# Side-chain changes in an antibody Fv against a 4Fe-4S ferredoxin-type protein

The surface covered by this antibody Fv combined helical stretches and neighbouring loops with a short piece of strand, mixing exposed hydrophobic side chains with charged ones. It belonged to a 4Fe-4S ferredoxin-type domain-containing protein from the TACK group of archaea.

Target sequence: MKFKVLIDESLCKGCALCVYICNKLGGKVLKESNKRTLLGGTLPILNGECLGCRMCERYCPEFSITVEE

Starting Fv: VH: QVQLVQSGAEVKKPGASVKVSCRASGYTFTNSDYSWVRQAPGQGLEWMGWIRAYRGRSDYSQKLQGRVTMTTDTSTNTVYMELRTLQSDDTAVYYCAREFDADSDDFFDIGMDVWGQGTTVTVSS VL: DVVMTQSPLSLPVTLGQPASISCRSSQSLLDDIGFLLLNWFQQGPGQSPRRLIYKGSTRASGVPDRFSGSGSGTDFTLKISRVEAEDVGVYYCMQSFGRTLTFGGGTKVEIK

Modelled complex:
């Protein structure tokens, strides 16, 4: 099953919690990108194949990340 | 007062569908996730799935995938759970529960801190 | 899915005495980030469940300090230091690790 990870840059504050969660609890496929929010936080980027566990989506306090089929 | 108020009891025939509502009040509806949990008579609790009120994204237990649909109505602060193709073993009390609160300082609190009063669904011929 | 197994299934207790309920998971709930995705609920007769403990040992708001949670890895315990009449009911553990949430089978606490 192929999963997409979508980031709403208008909502994301760049806290990188999704990267942390994915690497500790999930498929270890998110990393911090070199792209910054207005406030200096980092946007996540997908580096690998998402397994679809959706923990990054569930734990994002800004609701800025979505996992779709 | 933070509360979840559910729709009333339902009696259904096998093969029918049921749609249970859960109205939230006392907090920002779209800042939370909601789970549905059911309990057959004399049995334990069974998680059915969750839905994020923001944009209505959901995921369901593997057992119920294909038979259950969860939706929201942000104009009425209401979560719905529809279970299709009912059988007698779907007889249960159905609960909604608030799972995640984006306003919380505790980011790892995926727990059901507020529960509805329950809705009895009876499936009988 | 992570299977949660509770014991005992029935726990008759004397008012004012301690009670202890065990929950075992089919896989470790502790991870590298050092937190537990384990919850405890209490369901009184004819009532909805209410949350007692989350993250293994954190009491939910309004829960008396006679309730405590402990454990790690696969073995978890809920303790009531001094049982009161209002503590009767069925207690459930629940894991929130991974994609699905699963409850233990329940432990019925009743006053003998």
């Amino acid at each position: 099953m192929k999963f997409k990870v979508l980031i709403d840059e208008s909502l994301c504050k760049g806290c990188a919690l999704c990267v942390y969660i994915c690497n500790k609890l999930g498929g270890k496929v998110l990393k911090e990108s070199n792209k910054r929010t207005l406030l200096g936080g980092t946007l996540p980027i997908l580096n690998g194949e998402c397994l679809g566990c959706r923990m990054c989506e569930r734990y994002c306090p800004e609701f800025s990340i979505t996992v779709e089929e | 007062q933070v509360q979840l108020v559910q729709s009333g009891a339902e009696v259904k025939k096998p093969g029918a569908s049921v749609k249970v509502s859960c109205r939230a009040s006392g907090y920002t509806f779209t800042n939370s996730d909601y789970s549905w949990v059911r309990q057959a008579p004399g049995q334990g609790l069974e998680w059915m799935g969750w839905i994020r009120a923001y944009r209505g994204r959901s995921d369901y237990s593997q057992k119920l995938q294909g038979r259950v649909t969860m939706t929201t109505d942000t104009s009425t602060n209401t979560v719905y759970m529809e279970l299709r193709t009912l059988q007698s073993d779907d007889t249960a009390v159905y609960y909604c529960a608030r799972e995640f609160d984006a306003d919380s300082d505790d980011f790892f609190d995926i727990g059901m801190d507020v529960w509805g009063q329950g809705t009895t669904v009876t499936v009988s011929s | 899915d992570v299977v949660m197994t509770q014991s005992p299934l029935s726990l008759p207790v004397t008012l004012g005495q301690p009670a202890s309920i065990s929950c075992r998971s089919s896989q470790s709930l502790l991870d590298d980030i050092g937190f537990l995705l384990l919850n405890w609920f209490q369901q009184g007769p004819g009532q909805s469940p209410r949350r007692l403990i989350y993250k293994g040992s954190t009491r939910a708001s309004g829960v008396p300090d006679r309730f405590s949670g402990s454990g790690s890895g696969t073995d978890f315990t809920l303790k009531i230091s001094r049982v009161e009449a209002e503590d009767v009911g069925v207690y459930y553990c629940m894991q929130s690790f991974g994609r699905t949430l699963t409850f233990g089978g329940g432990t019925k606490v009743e006053i003998k």

All structures and binding outcomes here came from computation, and none was measured. Residues are numbered sequentially along each chain, without an antibody numbering scheme.

In the starting model, the heavy chain covered target Leu11, Leu17 and Phe63 and made polar contacts around target Arg54, Glu57 and Arg58. The light chain lay against target Tyr20, Lys24 and Leu25. Each variant was compared with its parent, the best design up to that point.

## Heavy Y54G

Heavy Y54G ranked lower than the starting design. In CDR-H2, heavy Tyr54 had rested against target Leu11 and Phe63, and the variant could not be placed reliably on the target. Glycine probably left that hydrophobic pair uncovered and may also have loosened the loop.

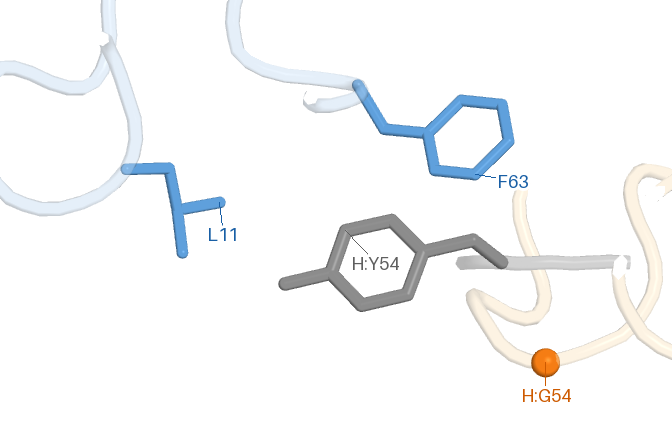
Heavy Y54G beside target Leu11 and Phe63, with the old side chain gray, the new one orange and target residues blue. The close-ups each come from a single predicted structure, whose polar contacts are dashed; the text follows the consensus of the predictions, so the two can differ.

## Heavy D33Y and light R99Y

Predicted affinity fell with heavy D33Y and light R99Y. Heavy Asp33 in CDR-H1 had grazed target Arg58, while light Arg99 in CDR-L3 had brushed target Gly52, Cys53 and Arg58. Two rings might have crowded this region, but without a dependable model of the complex, neither could be singled out.

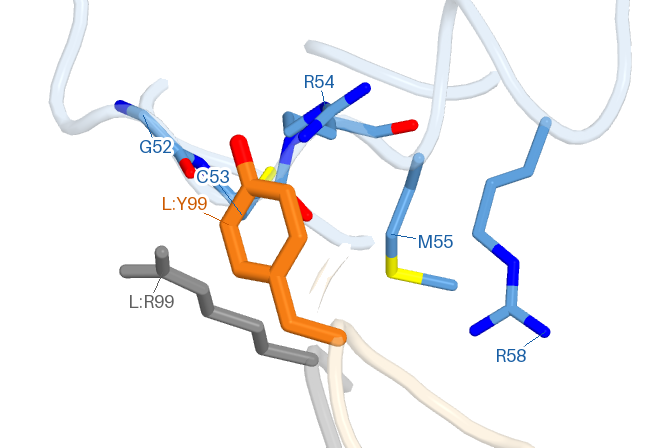
Light R99Y laid onto the parent's pose, near target Gly52, Cys53, Arg54, Met55 and Arg58.

## Heavy F100G and light D32N/S96D

Heavy F100G with light D32N/S96D was predicted to be deleterious. In the parent, heavy Phe100 contacted target Phe63, light Asp32 lay against target Lys24, and light Ser96 just reached target Tyr59. The variant's placement was uncertain. Losing a ring, neutralizing an acid near a lysine and adding a charge beside an aromatic were all plausible costs.

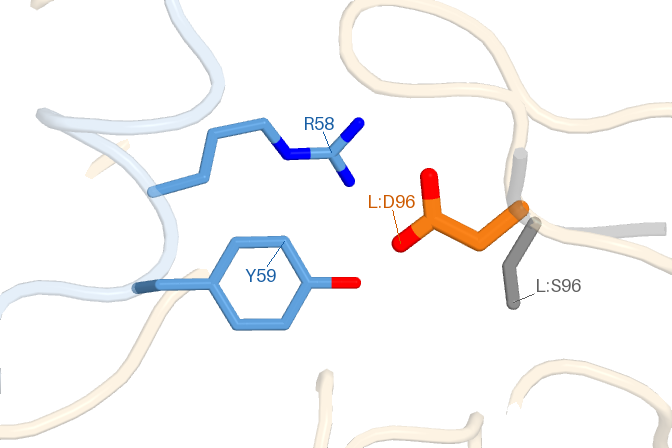
Light S96D superimposed on the parent's pose, with target Arg58 and Tyr59.

## Heavy I110V

Heavy I110V ranked lower. Heavy Ile110 in CDR-H3 had packed against target Arg58 and Tyr59, and valine gave no trustworthy binding geometry. Being one carbon shorter, it may have lacked the reach to fill that space.

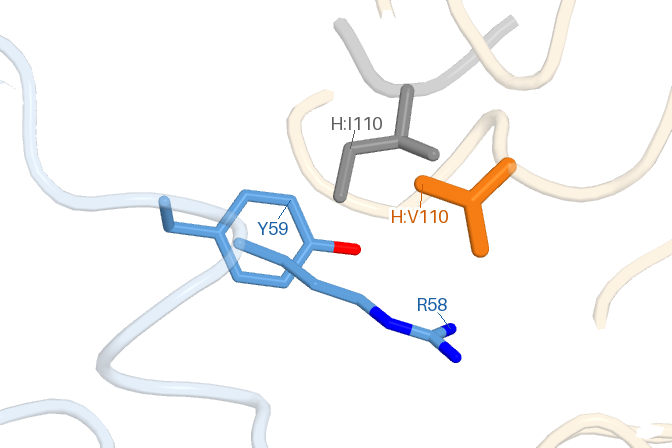
Heavy I110V next to target Arg58 and Tyr59.

## Light I33T

Light I33T was predicted to be neutral, and the parent was retained. In CDR-L1, isoleucine's packing against target Tyr20 gave way to a hydrogen bond from threonine. Light Phe35 also gained contact with that tyrosine, and the light Ser96 backbone bonded to target Tyr59. Tyrosine offers both a ring and a hydroxyl, so the exchange may have been roughly even.

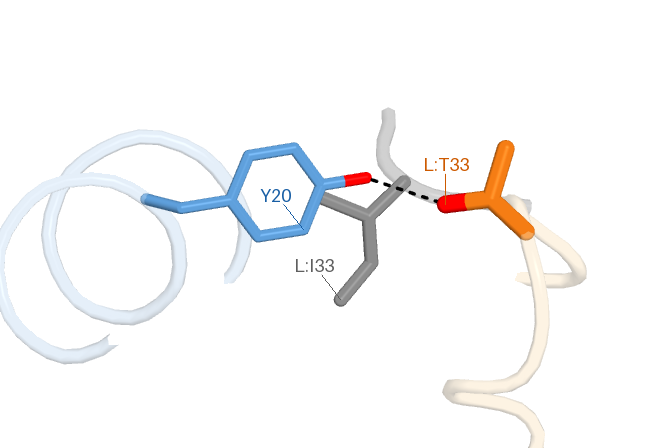
Light I33T and target Tyr20, with the parent laid onto the new pose.

## Light S96L

Predicted affinity rose sharply with light S96L, which became the parent. Serine had made only glancing contact with target Tyr59, whereas leucine hydrogen-bonded to it through the backbone. Light Asp31 gained a salt bridge to target Lys24, light Ile33 reached target Leu25, and the light Gly98 backbone bonded to target Arg58. Heavy Glu99 lost its salt bridge to that arginine, and heavy Ala102 left target Phe63.

The backbone bond at light 96 had also appeared in the neutral I33T variant, so it was unlikely to be the whole explanation. Leucine may have settled CDR-L3 in a way that seated the light chain better.

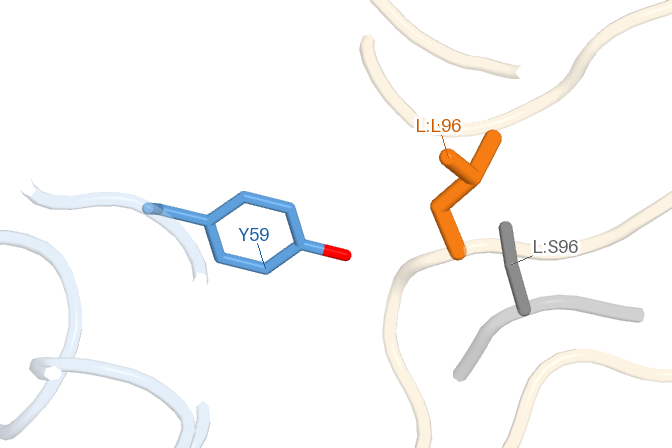
Light S96L alongside target Tyr59.

## Heavy Y54N/F100S and light T100I

Heavy Y54N/F100S with light T100I ranked far lower and yielded no convincing pose. Heavy Tyr54 and Phe100 had both contacted target Phe63, with the tyrosine also covering target Leu11. Light Thr100 had only skimmed target Arg58. Replacing both rings with small polar groups was a likely cause, although the three changes were not separated.

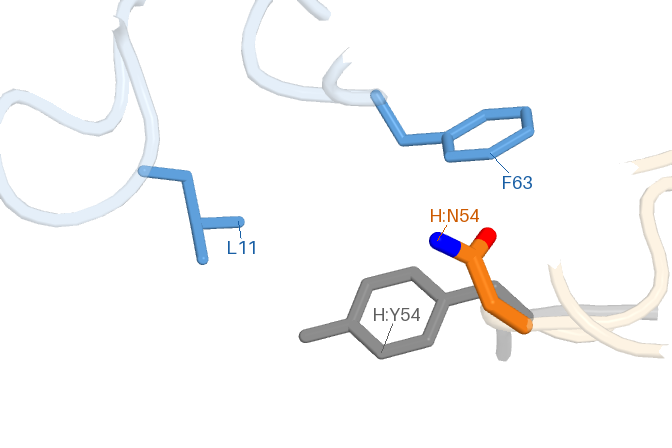
Heavy Y54N with target Leu11 and Phe63.

## Heavy S104Y/I110K

Heavy S104Y/I110K was predicted to be beneficial and was carried forward. Neither serine nor tyrosine at heavy 104 held a steady target contact. Heavy Lys110 lay against target Tyr59, as isoleucine had. Heavy Phe108 and light Leu37 joined it there, while heavy Asp59 lost a salt bridge to target Arg54 and light Phe97 lost its packing on target Leu25.

Lysine's long hydrocarbon stem can cover a ring while its charge stays exposed, which fitted the idea that valine had been too short. The gain could still have come from either change.

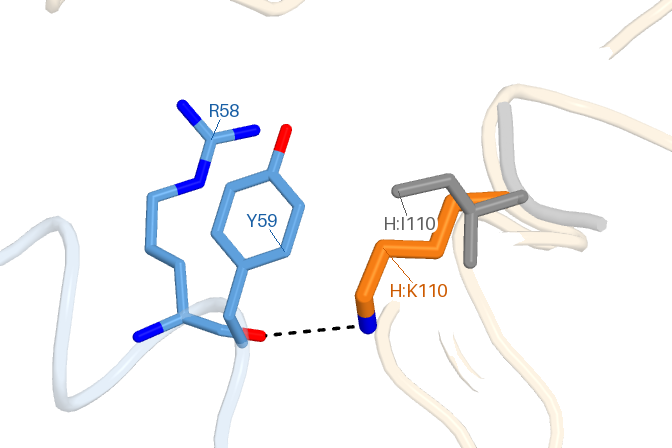
Heavy I110K near target Arg58 and Tyr59.

## Heavy R52K and light D31W/R99N

Predicted affinity fell steeply with heavy R52K and light D31W/R99N, and the binding mode was unresolved. Heavy Arg52 had hydrogen-bonded to the backbone of target Glu57 and Arg58 while lying against target Phe63. Lysine kept the charge but lacked the flat guanidinium group suited to doing both. Light Asp31 had paired with target Lys24, and the light Arg99 backbone had bonded to target Arg58, so disruption was possible at all three sites.

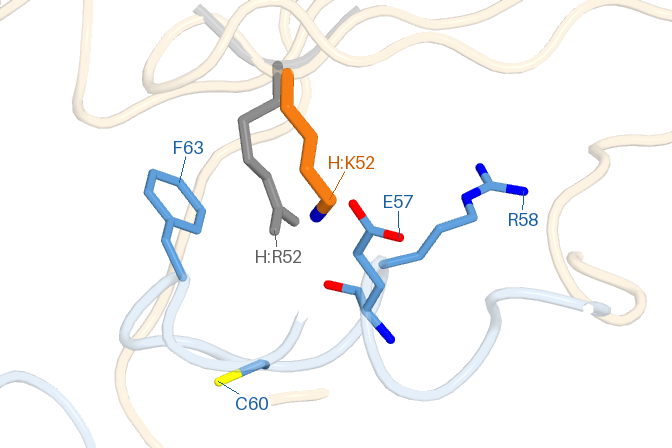
Heavy R52K overlaid on the parent's pose, with target Glu57, Arg58, Cys60 and Phe63.

## Heavy Y54K/D59W and light F97P

Heavy Y54K/D59W with light F97P ranked much lower, with no reliable placement. Heavy Tyr54 had covered target Leu11 and Phe63. Heavy Asp59 had only marginal contact with target Arg54, as did light Phe97 with target Leu25 and Met55. A charge on the hydrophobic patch, a bulky tryptophan or a proline constraining CDR-L3 could each have contributed.

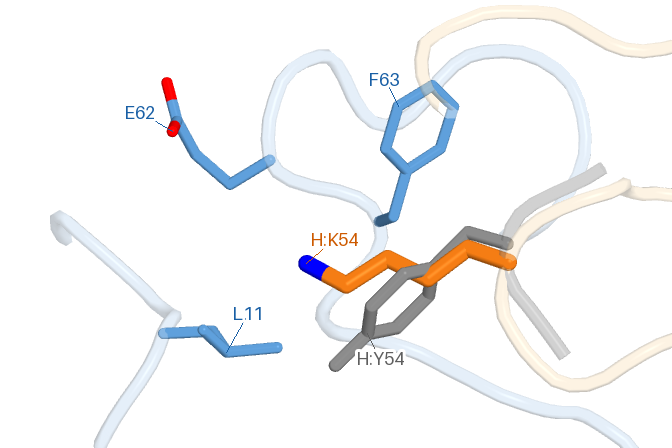
Heavy Y54K beside target Leu11, Glu62 and Phe63.

## Heavy R57E/F107M and light L37F

Heavy R57E/F107M with light L37F was predicted to be strongly deleterious. Despite sitting near target Arg54, heavy Arg57 had formed a salt bridge with target Glu57 and bonded to the target Val67 backbone. Glutamate lost both and faced a like charge in target Glu57, though it hydrogen-bonded to target Thr66.

Heavy Met107 kept contact with target Leu17 and added Pro61, while light Phe37 stayed on target Leu25 and Tyr59. Heavy Arg55 gained bonds to target Asp8 and Phe63, but light Asp31 and Ile33 lost their links to target Lys24 and Leu25, respectively. The charge reversal was the most evident suspect, though it was not tested alone.

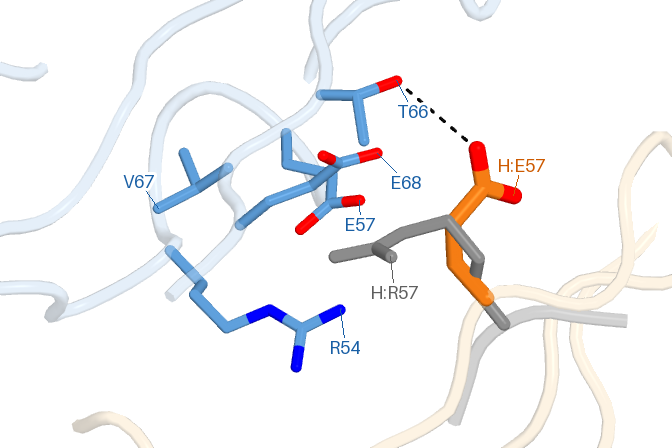
Heavy R57E among target Arg54, Glu57, Thr66, Val67 and Glu68.

## Heavy N31S/S58T and light L30S

Heavy N31S/S58T with light L30S ranked higher and became the parent. The changed residues behaved much as before: heavy 31 grazed target Phe63, the heavy 58 backbone bonded to target Arg54, and light 30 had no steady contact. Nearby, heavy Asp59 regained its salt bridge to target Arg54 and heavy Arg57 packed against target Glu57, while light Asp31 lost its bridge to target Lys24. A subtle adjustment of CDR-H2 was plausible, but no single change could be credited.

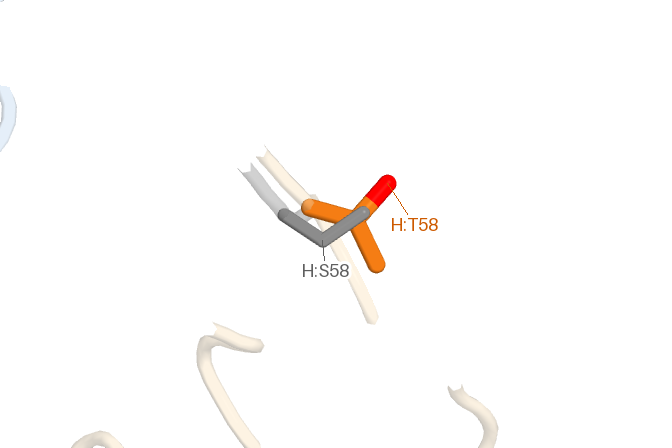
Heavy S58T, with no target residue close enough to be drawn.

## Light D31Y

Light D31Y caused a large fall in predicted affinity. Neither the parent's aspartate nor the tyrosine contacted the target consistently, so the contacts did not explain it. The acid's intermittent pairing with target Lys24 in related designs suggested an electrostatic role.

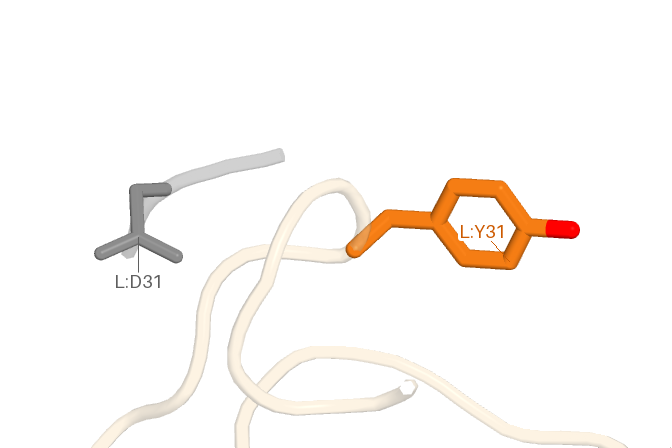
Light D31Y, with the parent laid onto the new pose and no target residue near enough to show.

## Heavy D33F/F108Y

Heavy D33F/F108Y ranked far lower. Heavy 33 went from brushing target Phe63 to packing against target Arg58. Heavy 108 traded packing on target Ile21 and Tyr59 for a hydrogen bond to target Tyr20. Heavy Phe100 lost target Phe63, and the salt bridge to target Lys24 passed from light Asp32 to Asp31. Heavy Arg52 gained a bond to the target Cys60 backbone, but the new contacts apparently did not make up for the lost packing.

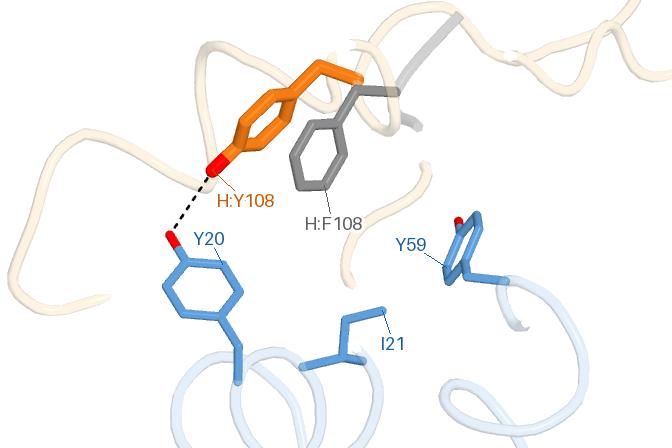
Heavy F108Y with target Tyr20, Ile21 and Tyr59.

## Heavy T58V/F100Y and light G98A

Heavy T58V/F100Y with light G98A ranked about level with the parent and was not adopted. Valine kept the heavy 58 backbone bond to target Arg54, suggesting that the threonine hydroxyl was dispensable. Heavy Tyr100 touched target Phe63 more lightly than phenylalanine had, and light 98 remained at the fringe of target Met55 and Arg58.

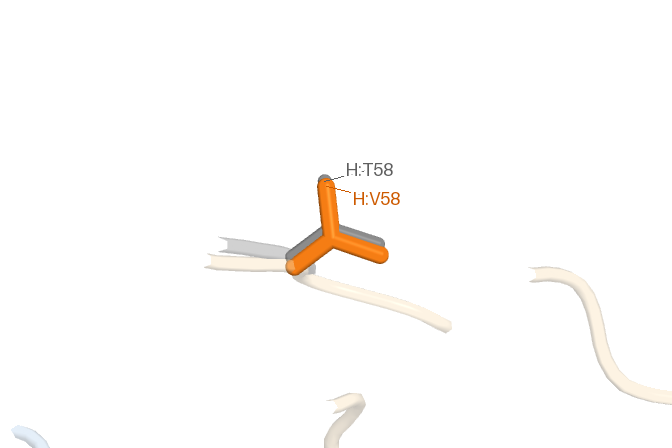
Heavy T58V, which had no target residue within drawing range.

## Heavy S31G/R52D and light L101I

Heavy S31G/R52D with light L101I was predicted to be highly deleterious, and no credible complex emerged. Heavy Ser31 had scarcely reached target Phe63, and light Leu101 had rested on target Arg58. Aspartate could not donate heavy Arg52's hydrogen bonds to the backbone of target Glu57 and Arg58, making it the likeliest liability of the three.

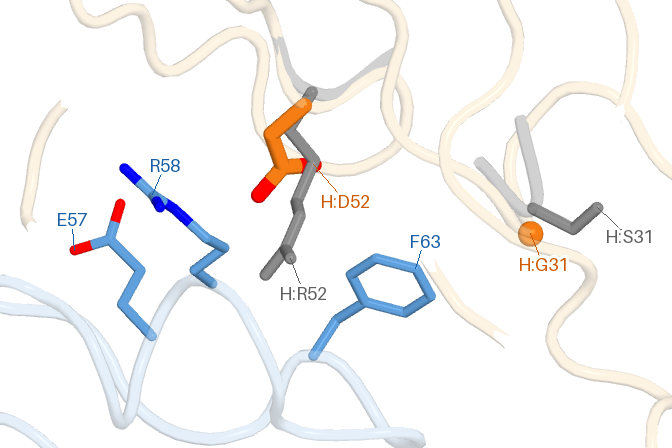
Heavy R52D and S31G near target Glu57, Arg58 and Phe63.

## The resulting design

The best design carried heavy N31S/S58T/S104Y/I110K and light L30S/S96L. It ranked far above the start, with a confidently modelled interface.

Final Fv: VH: QVQLVQSGAEVKKPGASVKVSCRASGYTFTSSDYSWVRQAPGQGLEWMGWIRAYRGRTDYSQKLQGRVTMTTDTSTNTVYMELRTLQSDDTAVYYCAREFDADYDDFFDKGMDVWGQGTTVTVSS VL: DVVMTQSPLSLPVTLGQPASISCRSSQSLSDDIGFLLLNWFQQGPGQSPRRLIYKGSTRASGVPDRFSGSGSGTDFTLKISRVEAEDVGVYYCMQLFGRTLTFGGGTKVEIK

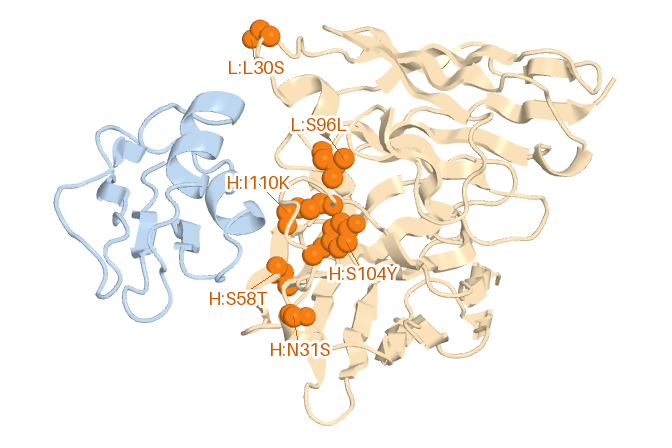
The whole final complex, with the target pale blue, the binder pale orange and side chains that differ from the start as orange spheres.

## What the predictions favored

The predictions favored aromatic cover for target Leu11 and Phe63, supplied by heavy Tyr54 and Phe100. Heavy Phe107 covered target Leu17 and Pro61, while heavy Phe108, a long side chain at heavy 110 and light Leu37 surrounded target Tyr59. Leucine at light 96 gave the clearest isolated gain.

The favored polar arrangement had heavy Arg52 bonding to the backbone of target Glu57 and Arg58, heavy Arg57 paired with target Glu57, heavy Asp59 with target Arg54, and light Asp31 and Asp32 near target Lys24. Light 33 and heavy 58 tolerated some variation in polarity.

Changes to avoid on their own evidence were glycine at heavy 54, valine at heavy 110 and tyrosine at light 31. Replacing heavy Arg52, reversing the charge at heavy 57 and placing a ring at heavy 33 also looked unfavorable, although each was seen only alongside other changes.